Engineer: The target is the MntA family adenylyltransferase antitoxin of a type VII toxin-antitoxin system from Desulforhabdus sp. TSK.

Target sequence: MTSTSELLQKIGSYFSPDTTVAAVYLFGSFAHGRQRTMSDVDIAVLLAEPAGAVDRKLFLDRLHRDLGRILRKDIHILILNDASYSARMEALFRGKCAHVKDEEALARFRMVTAALFADFAPFMDQAHCSLARRLGCKDHGQ

Starting minibinder: SAVYEEEFMLVYLVFLKYKDKDDPATKKFLKKVRKAMRKFAKIVLKSKNLESEEIKKSLEEIKEIIEEFEQ

Modelled complex:
């Protein structure tokens, strides 16, 4: 079984020469040592500005091919610049940093993400309560 | 490089402590903090560096809201 430390090292080495990438995180089950045989390796990438200069399809195709070969695992790639705020929070605050090329860009992205996610929290809580009521979770309507 | 990130994250942890509380006073407090955090994010996005006085001032506004609530 590939260790979290081994994954972080391989991911960091792969991204180190890539000037289009500001930071990379490992998240999901592999970040916490809870991986199973069929677990994907969840990798989050923060693109350097200007992020619009990067063709998303070509970038993702390359990463899936290269990292799939290097890691010998199924790969899930999350581009943080385009991700939902909940996905950003999961990767950045529950994940582990594999690579940082631009610490200021990462700090800015983390602060803005957390601050704006706080703004959305009442809406997200309301959605969760509605779902729980339909599924009979929590109060069972009580 | 991220002088204010650590300080902001401590402030954010205080927000998380209260975010699920339903009493009217806490809801009013959270509304003030959310508004201040939105302002903070806009300032950070437009700032050329993370050590600007504008960022510091915005963070102090959030701290003042917290101090008034937790007094």
């Amino acid at each position: 079984m590939t260790s979290t430390s081994e994954l972080l090292q391989k991911i960091g080495s792969y991204f180190s020469p890539d000037t289009t990438v500001a930071a990379v995180y490992l998240f999901g089950s592999f970040a916490h040592g809870r991986q199973r045989t069929m677990s994907d390796v969840d990798i989050a990438v923060l693109l350097a500005e200007p992020a619009g200069a990067v063709d998303r399809k070509l970038f993702l195709d390359r990463l899936h091919r290269d990292l799939g070969r290097i890691l010998r695992k199924d790969i899930h790639i999350l581009i943080l610049n385009d991700a939902s705020y909940s996905a950003r929070m999961e990767a950045l605050f529950r994940g582990k940093c594999a690579h940082v090329k631009d610490e200021e860009a990462l700090a800015r992205f983390r602060m803005v993400t957390a601050a704006l996610f706080a703004d959305f929290a009442p809406f997200m809580d309301q959605a969760h309560c509605s779902l729980a009521r339909r599924l009979g979770c929590k109060d069972h309507g009580q | 490089s991220a002088v204010y990130e650590e300080e902001f994250m401590l402030v954010y942890l205080v927000f998380l402590k209260y975010k699920d509380k339903d009493d009217p006073a806490t809801k009013k407090f959270l509304k003030k903090v959310r508004k201040a955090m939105r302002k903070f994010a806009k300032i950070v996005l437009k700032s050329k560096n993370l050590e600007s006085e504008e960022i510091k001032k915005s963070l102090e506004e959030i701290k003042e809201i917290i101090e008034e609530f937790e007094q």

Analyst: All structures and binding outcomes here are computed predictions, and none has been measured.

Engineer: Binder Glu5 lies against target Ala107 and Met111 and forms a salt bridge with Arg110, while binder Ala41 meets target Val112 and Leu116. Does Glu5→Asp/Ala41→Met give the target a stronger partner?

Analyst: No, a much weaker one is predicted, with no reliable placement. Aspartate may lack reach, or methionine may crowd a spot suited to alanine. The starting design remains the incumbent.

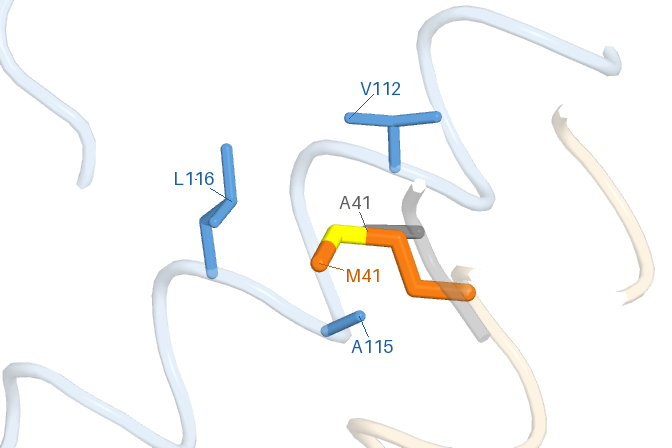
Ala41→Met near target Val112, Ala115 and Leu116, with the old side chain gray, the new one orange and target residues blue. The close-ups each come from a single predicted structure, whose polar contacts are dashed; a bond that most other predictions lack is treated as absent in the text.

Engineer: Binder Arg34 hydrogen-bonds to the target's Ala118 backbone and touches Asp119 and Pro122. Does Glu5→Gln/Arg34→Leu improve recognition?

Analyst: No, predicted recognition worsens. Gln5 holds target Arg110 by a hydrogen bond instead of a salt bridge, and Leu34 only grazes the target. Giving up either charged side chain could explain it.

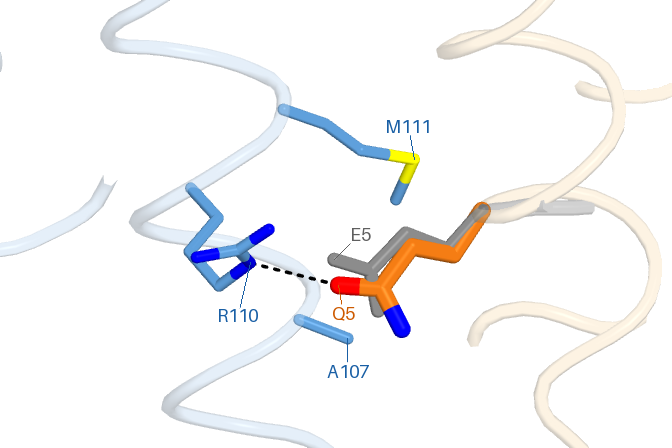
Glu5→Gln near target Ala107, Arg110 and Met111.

Engineer: Phe8, in the binder's first helix, covers target Met111, Ala114 and Ala115. Does Glu5→Tyr/Phe8→Ile make a better binder?

Analyst: No, a far worse one in the model, which finds no dependable pose. Tyrosine cannot form the salt bridge, and isoleucine probably covers less of that nonpolar patch.

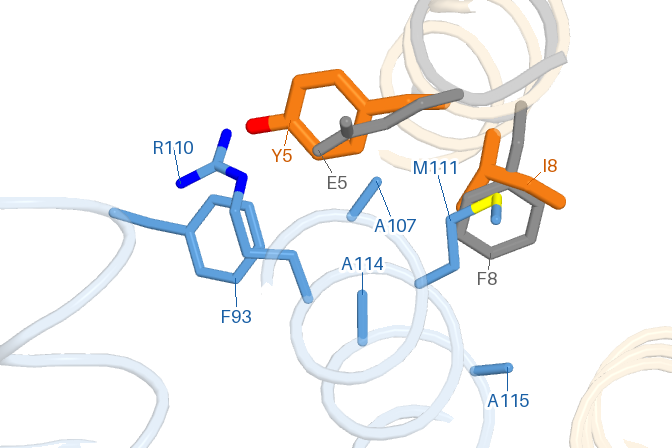
Glu5→Tyr/Phe8→Ile, overlaid on the earlier pose, near target Arg110, Met111, Ala114 and Ala115.

Engineer: Binder Met9 touches target Phe93, Arg110 and Met111. Could you check whether Met9→Trp/Ala41→Phe, which also alters the Val112 and Leu116 contact, gives a stronger partner?

Analyst: The predicted partner is much weaker, and its placement is uncertain. Both replacements add bulk, and either might hold the helices apart.

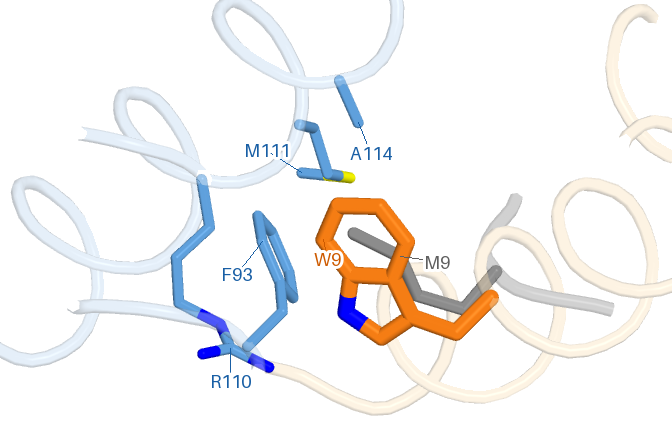
Met9→Trp near target Phe93, Arg110, Met111 and Ala114.

Engineer: In the binder's second helix, Met37 touches target Ala115. Binder Val44 meets target Val112 and Arg108, hydrogen-bonding to the latter through its backbone. Does Met37→Phe/Val44→Trp improve recognition?

Analyst: No, computed recognition falls sharply, and no convincing complex emerges. This helix may sit too close to the target for one or both rings.

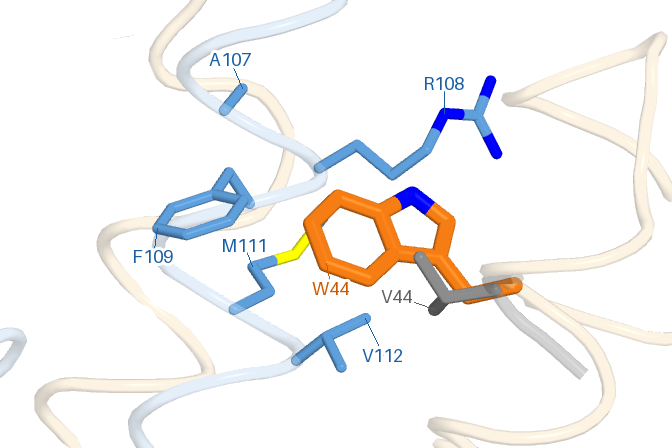
Val44→Trp, overlaid on the earlier pose, near target Arg108, Met111 and Val112.

Engineer: Binder loop residue Leu50 rests against target Glu104, Ala107, Arg108 and Met111, with a backbone hydrogen bond to Glu104. Is Glu5→Val/Leu50→Asp a better binder?

Analyst: No, it is predicted to be worse, and the pose moves. Val5 loses the bridge to target Arg110. Asp50 gains one to Arg108 but sits near the like-charged Glu104, apparently a poor exchange for leucine's packing.

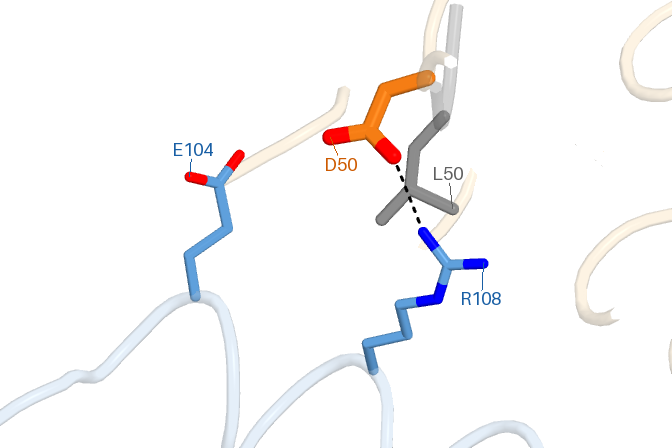
Leu50→Asp near target Glu104 and Arg108.

Engineer: Binder Lys48 only brushes target Glu104 and Arg108. Does Met37→Trp/Lys48→Tyr, which also changes the Ala115 contact, give a stronger partner?

Analyst: No, a far weaker one is expected, without a trustworthy pose. Tryptophan may be too large beside target Ala115, though the tyrosine could also be responsible.

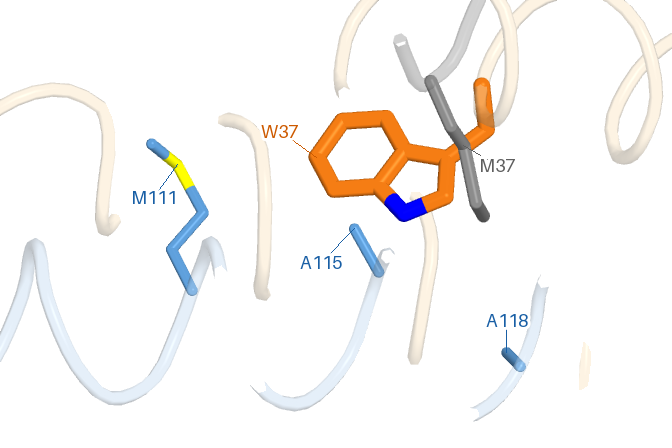
Met37→Trp near target Met111, Ala115 and Ala118.

Engineer: Binder Phe15 leans on target Ala118, close to Met37's contact with Ala115. Does Phe15→Met/Met37→Ile improve recognition?

Analyst: No, modelled recognition is much worse, and the binder finds no clear position. Losing the ring may matter, as may isoleucine's branching close to the helix backbone.

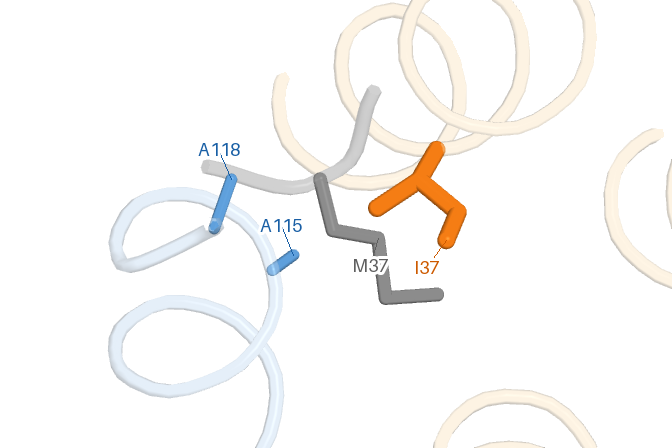
Met37→Ile near target Ala115 and Ala118.

Engineer: Does Phe8→Tyr/Arg34→Ile make a better binder? It changes the ring over target Met111 and the hydrogen bond donor to target Ala118.

Analyst: No, a far worse one is predicted, with no settled pose. The added hydroxyl may suit the nonpolar patch poorly, and isoleucine cannot supply arginine's hydrogen bond.

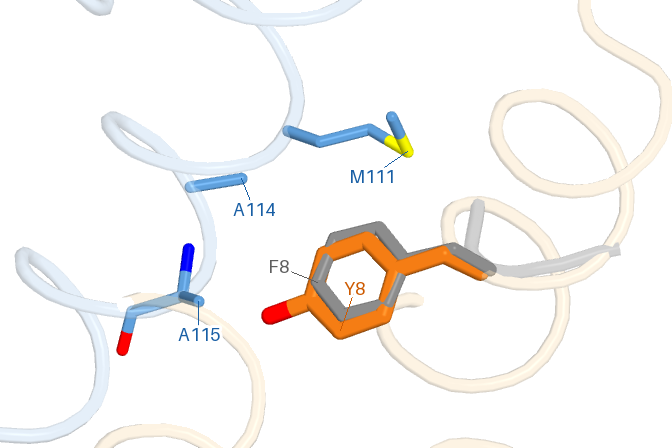
Phe8→Tyr, overlaid on the earlier pose, near target Met111, Ala114 and Ala115.

Engineer: Binder Tyr12 touches target Met89 and Ala114, one turn from Phe15 on target Ala118. Does Tyr12→Met/Phe15→Met give a stronger partner?

Analyst: No, the predicted partner is much weaker. Both methionines reach target Phe120, and Met12 also reaches Met124, but binder Arg34 loses its hydrogen bond. The rings may help keep both helices seated.

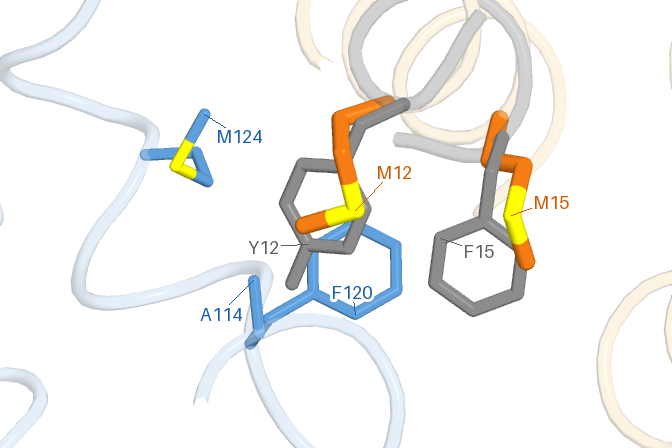
Tyr12→Met/Phe15→Met near target Ala114, Phe120 and Met124.

Engineer: Binder Leu45 touches target Val112. Does Glu5→Asp/Leu45→Val, which also shortens the acid paired with target Arg110, improve recognition?

Analyst: No, computed recognition drops steeply, and the pose is unresolved. Either shorter side chain may fall short of its partner.

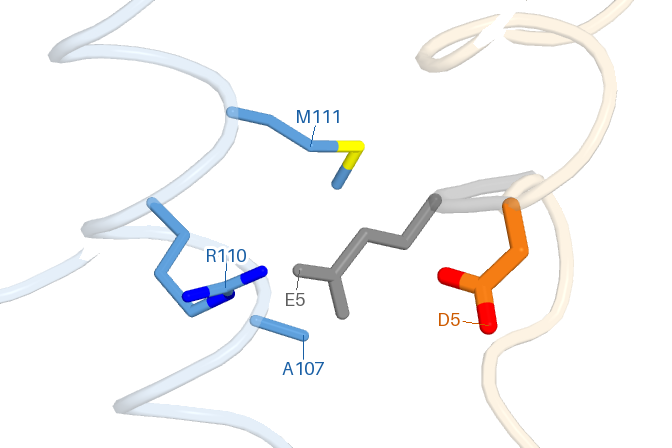
Glu5→Asp, overlaid on the earlier pose, near target Ala107, Arg110 and Met111.

Engineer: Binder Leu13 has no consistent target contact, while Met37 meets target Ala115. Does Leu13→Glu/Met37→Leu make a better binder?

Analyst: Yes, the prediction says it does, and this variant becomes the incumbent. Leu37 keeps the Ala115 contact, Glu13 stays uninvolved, and binder Tyr12 gains a hydrogen bond to the target's Ala114 backbone. Leucine may fit where rings and isoleucine do not, but Glu13 could contribute indirectly.

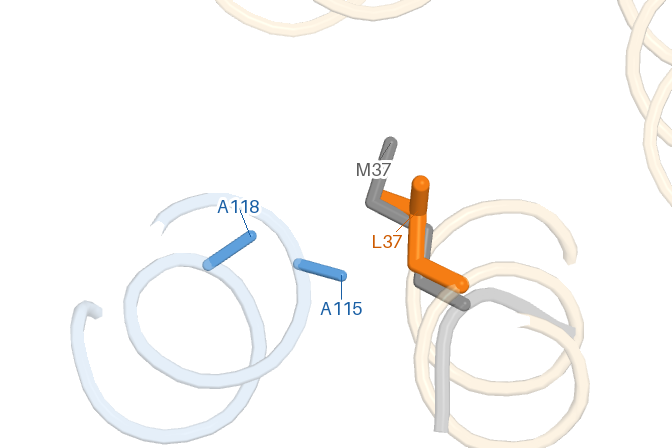
Met37→Leu near target Ala115 and Ala118.

Engineer: In this incumbent, Met9 touches only target Phe93, and binder Ser47 makes a backbone hydrogen bond to target Arg108. Does Met9→Phe/Ser47→Ala give a stronger partner?

Analyst: Yes, a stronger partner is predicted, so both replacements carry forward. Phe9 spans target Phe93, Arg110, Met111 and Ala114, Ala47 keeps the backbone bond, and binder Lys19 gains a salt bridge to target Asp125. Phenylalanine plausibly fills this site without tryptophan's bulk, though its effect is not isolated.

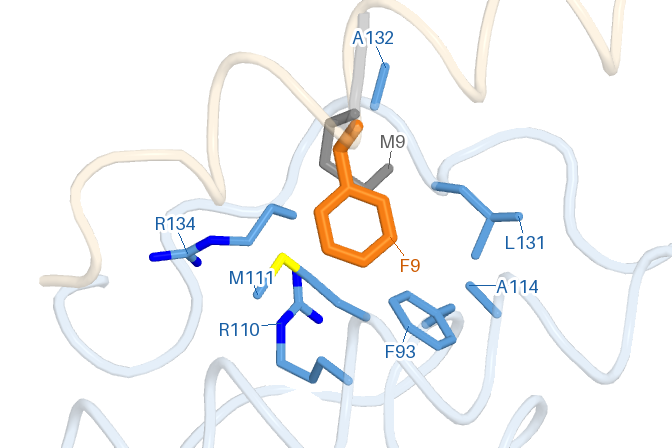
Met9→Phe near target Phe93, Arg110, Met111 and Ala114.

Engineer: Binder Leu16 now touches target Leu131, and Ala47 holds target Arg108. Does Leu16→Ile/Ala47→Gly improve recognition?

Analyst: No, predicted recognition is far worse. Both contacts survive, so they don't explain it. Elsewhere, the binder's Lys19 salt bridge and Leu50 backbone bond disappear, perhaps because glycine loosens the loop or isoleucine alters the helix's seating.

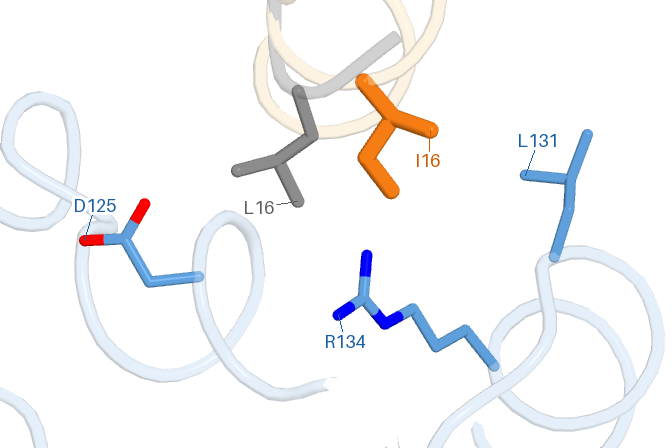
Leu16→Ile near target Asp125, Leu131 and Arg134.

Engineer: Binder Tyr12 hydrogen-bonds to the target's Ala114 backbone and covers Ala114 and Ala118. Binder Asp20 just skims target Pro122. Is Tyr12→Val/Asp20→Leu a better binder?

Analyst: No, it is modelled as worse. Val12 hardly reaches target Ala114, Leu20 merely grazes Gln126, and the binder's Lys19 bridge and Arg34 hydrogen bond vanish. Valine probably lacks the reach, and it has no hydroxyl.

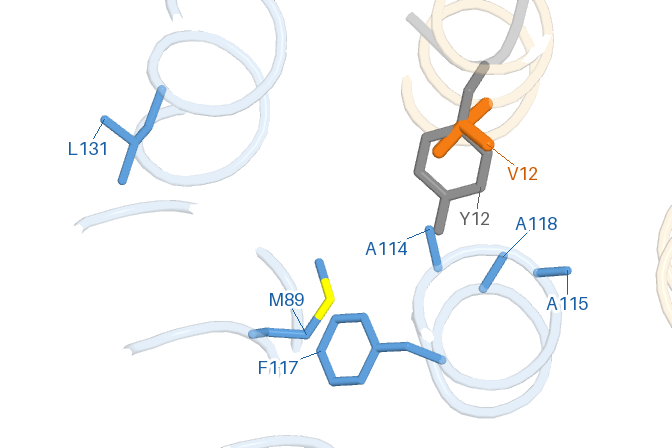
Tyr12→Val near target Met89, Ala114 and Ala118.

Engineer: Does Phe8→His/Leu16→Phe give a stronger partner? The old residues cover the target's Met111 patch and Leu131, respectively.

Analyst: No, a much weaker one is expected, in a displaced pose. His8 only brushes target Phe93, Phe16 finds no lasting contact, and binder Phe9 leaves Phe93 and Arg110. Histidine may be too polar here, or Phe16 too bulky.

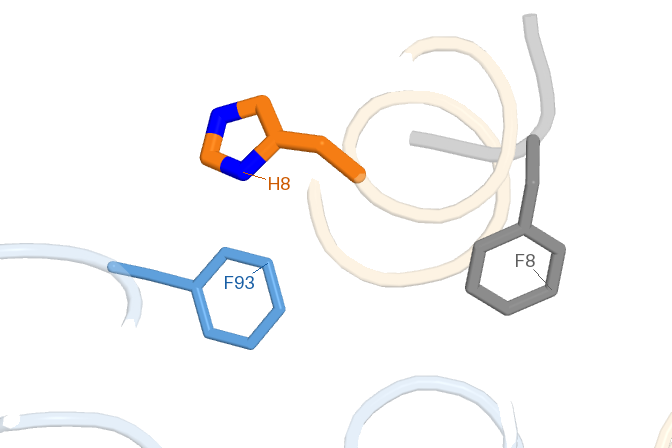
Phe8→His near target Phe93.

Engineer: Besides its Arg110 bridge, the incumbent's Glu5 touches target Ala107, Met111 and Arg134, while Tyr12 bonds to target Ala114. Does Glu5→Asp/Tyr12→Met improve recognition?

Analyst: No, computed recognition worsens greatly and the binder shifts. Asp5 keeps the bridge but loses the packing, while Met12 touches target Ala114 without the hydrogen bond. Charge alone may not suffice at position 5.

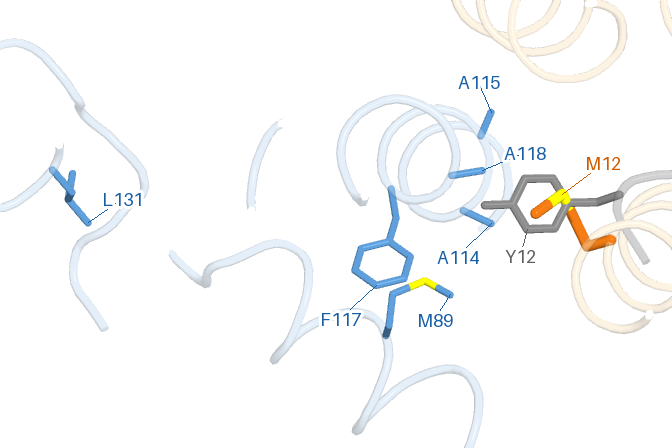
Tyr12→Met near target Met89, Ala114 and Ala118.

Engineer: Which design comes out best overall?

Analyst: The one carrying Met9→Phe/Leu13→Glu/Met37→Leu/Ser47→Ala. It is predicted to bind far better than the start, with a confidently modelled interface.

Final sequence: SAVYEEEFFLVYEVFLKYKDKDDPATKKFLKKVRKALRKFAKIVLKAKNLESEEIKKSLEEIKEIIEEFEQ

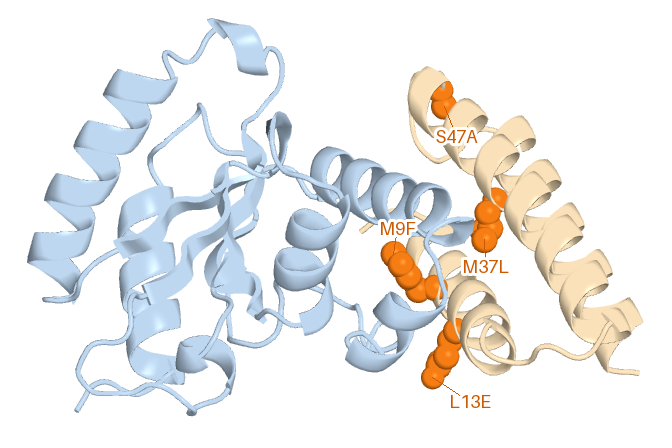
The final complex, with the target pale blue, the binder pale orange and side chains that differ from the start as orange spheres.

Engineer: What does this target want from a binder?

Analyst: The predictions favor close nonpolar packing along the target helix from Ala107 to Ala118. The binder's first helix supplies phenylalanines at 8, 9 and 15, a hydrogen-bonding tyrosine at 12, and Leu16 against target Leu131. The second supplies the nonpolar Leu37, Phe40, Val44 and Leu45, with a small alanine at 41. In the following loop, Leu50 adds packing, and positions 47 and 50 make backbone hydrogen bonds.

Long charged side chains are favored around that core. Binder Glu5 pairs with target Arg110, Lys19 with Asp125 and Arg38 with Asp119, while binder Arg34 bonds to the target's Ala118 backbone.

The predictions disfavor rings at binder positions 37, 41 and 44, polar groups at 8, an acid at 50, glycine at 47, and replacing Glu5, Tyr12, Phe15, Leu16 or Arg34. Every variant changes two residues, so each single-position preference remains an inference.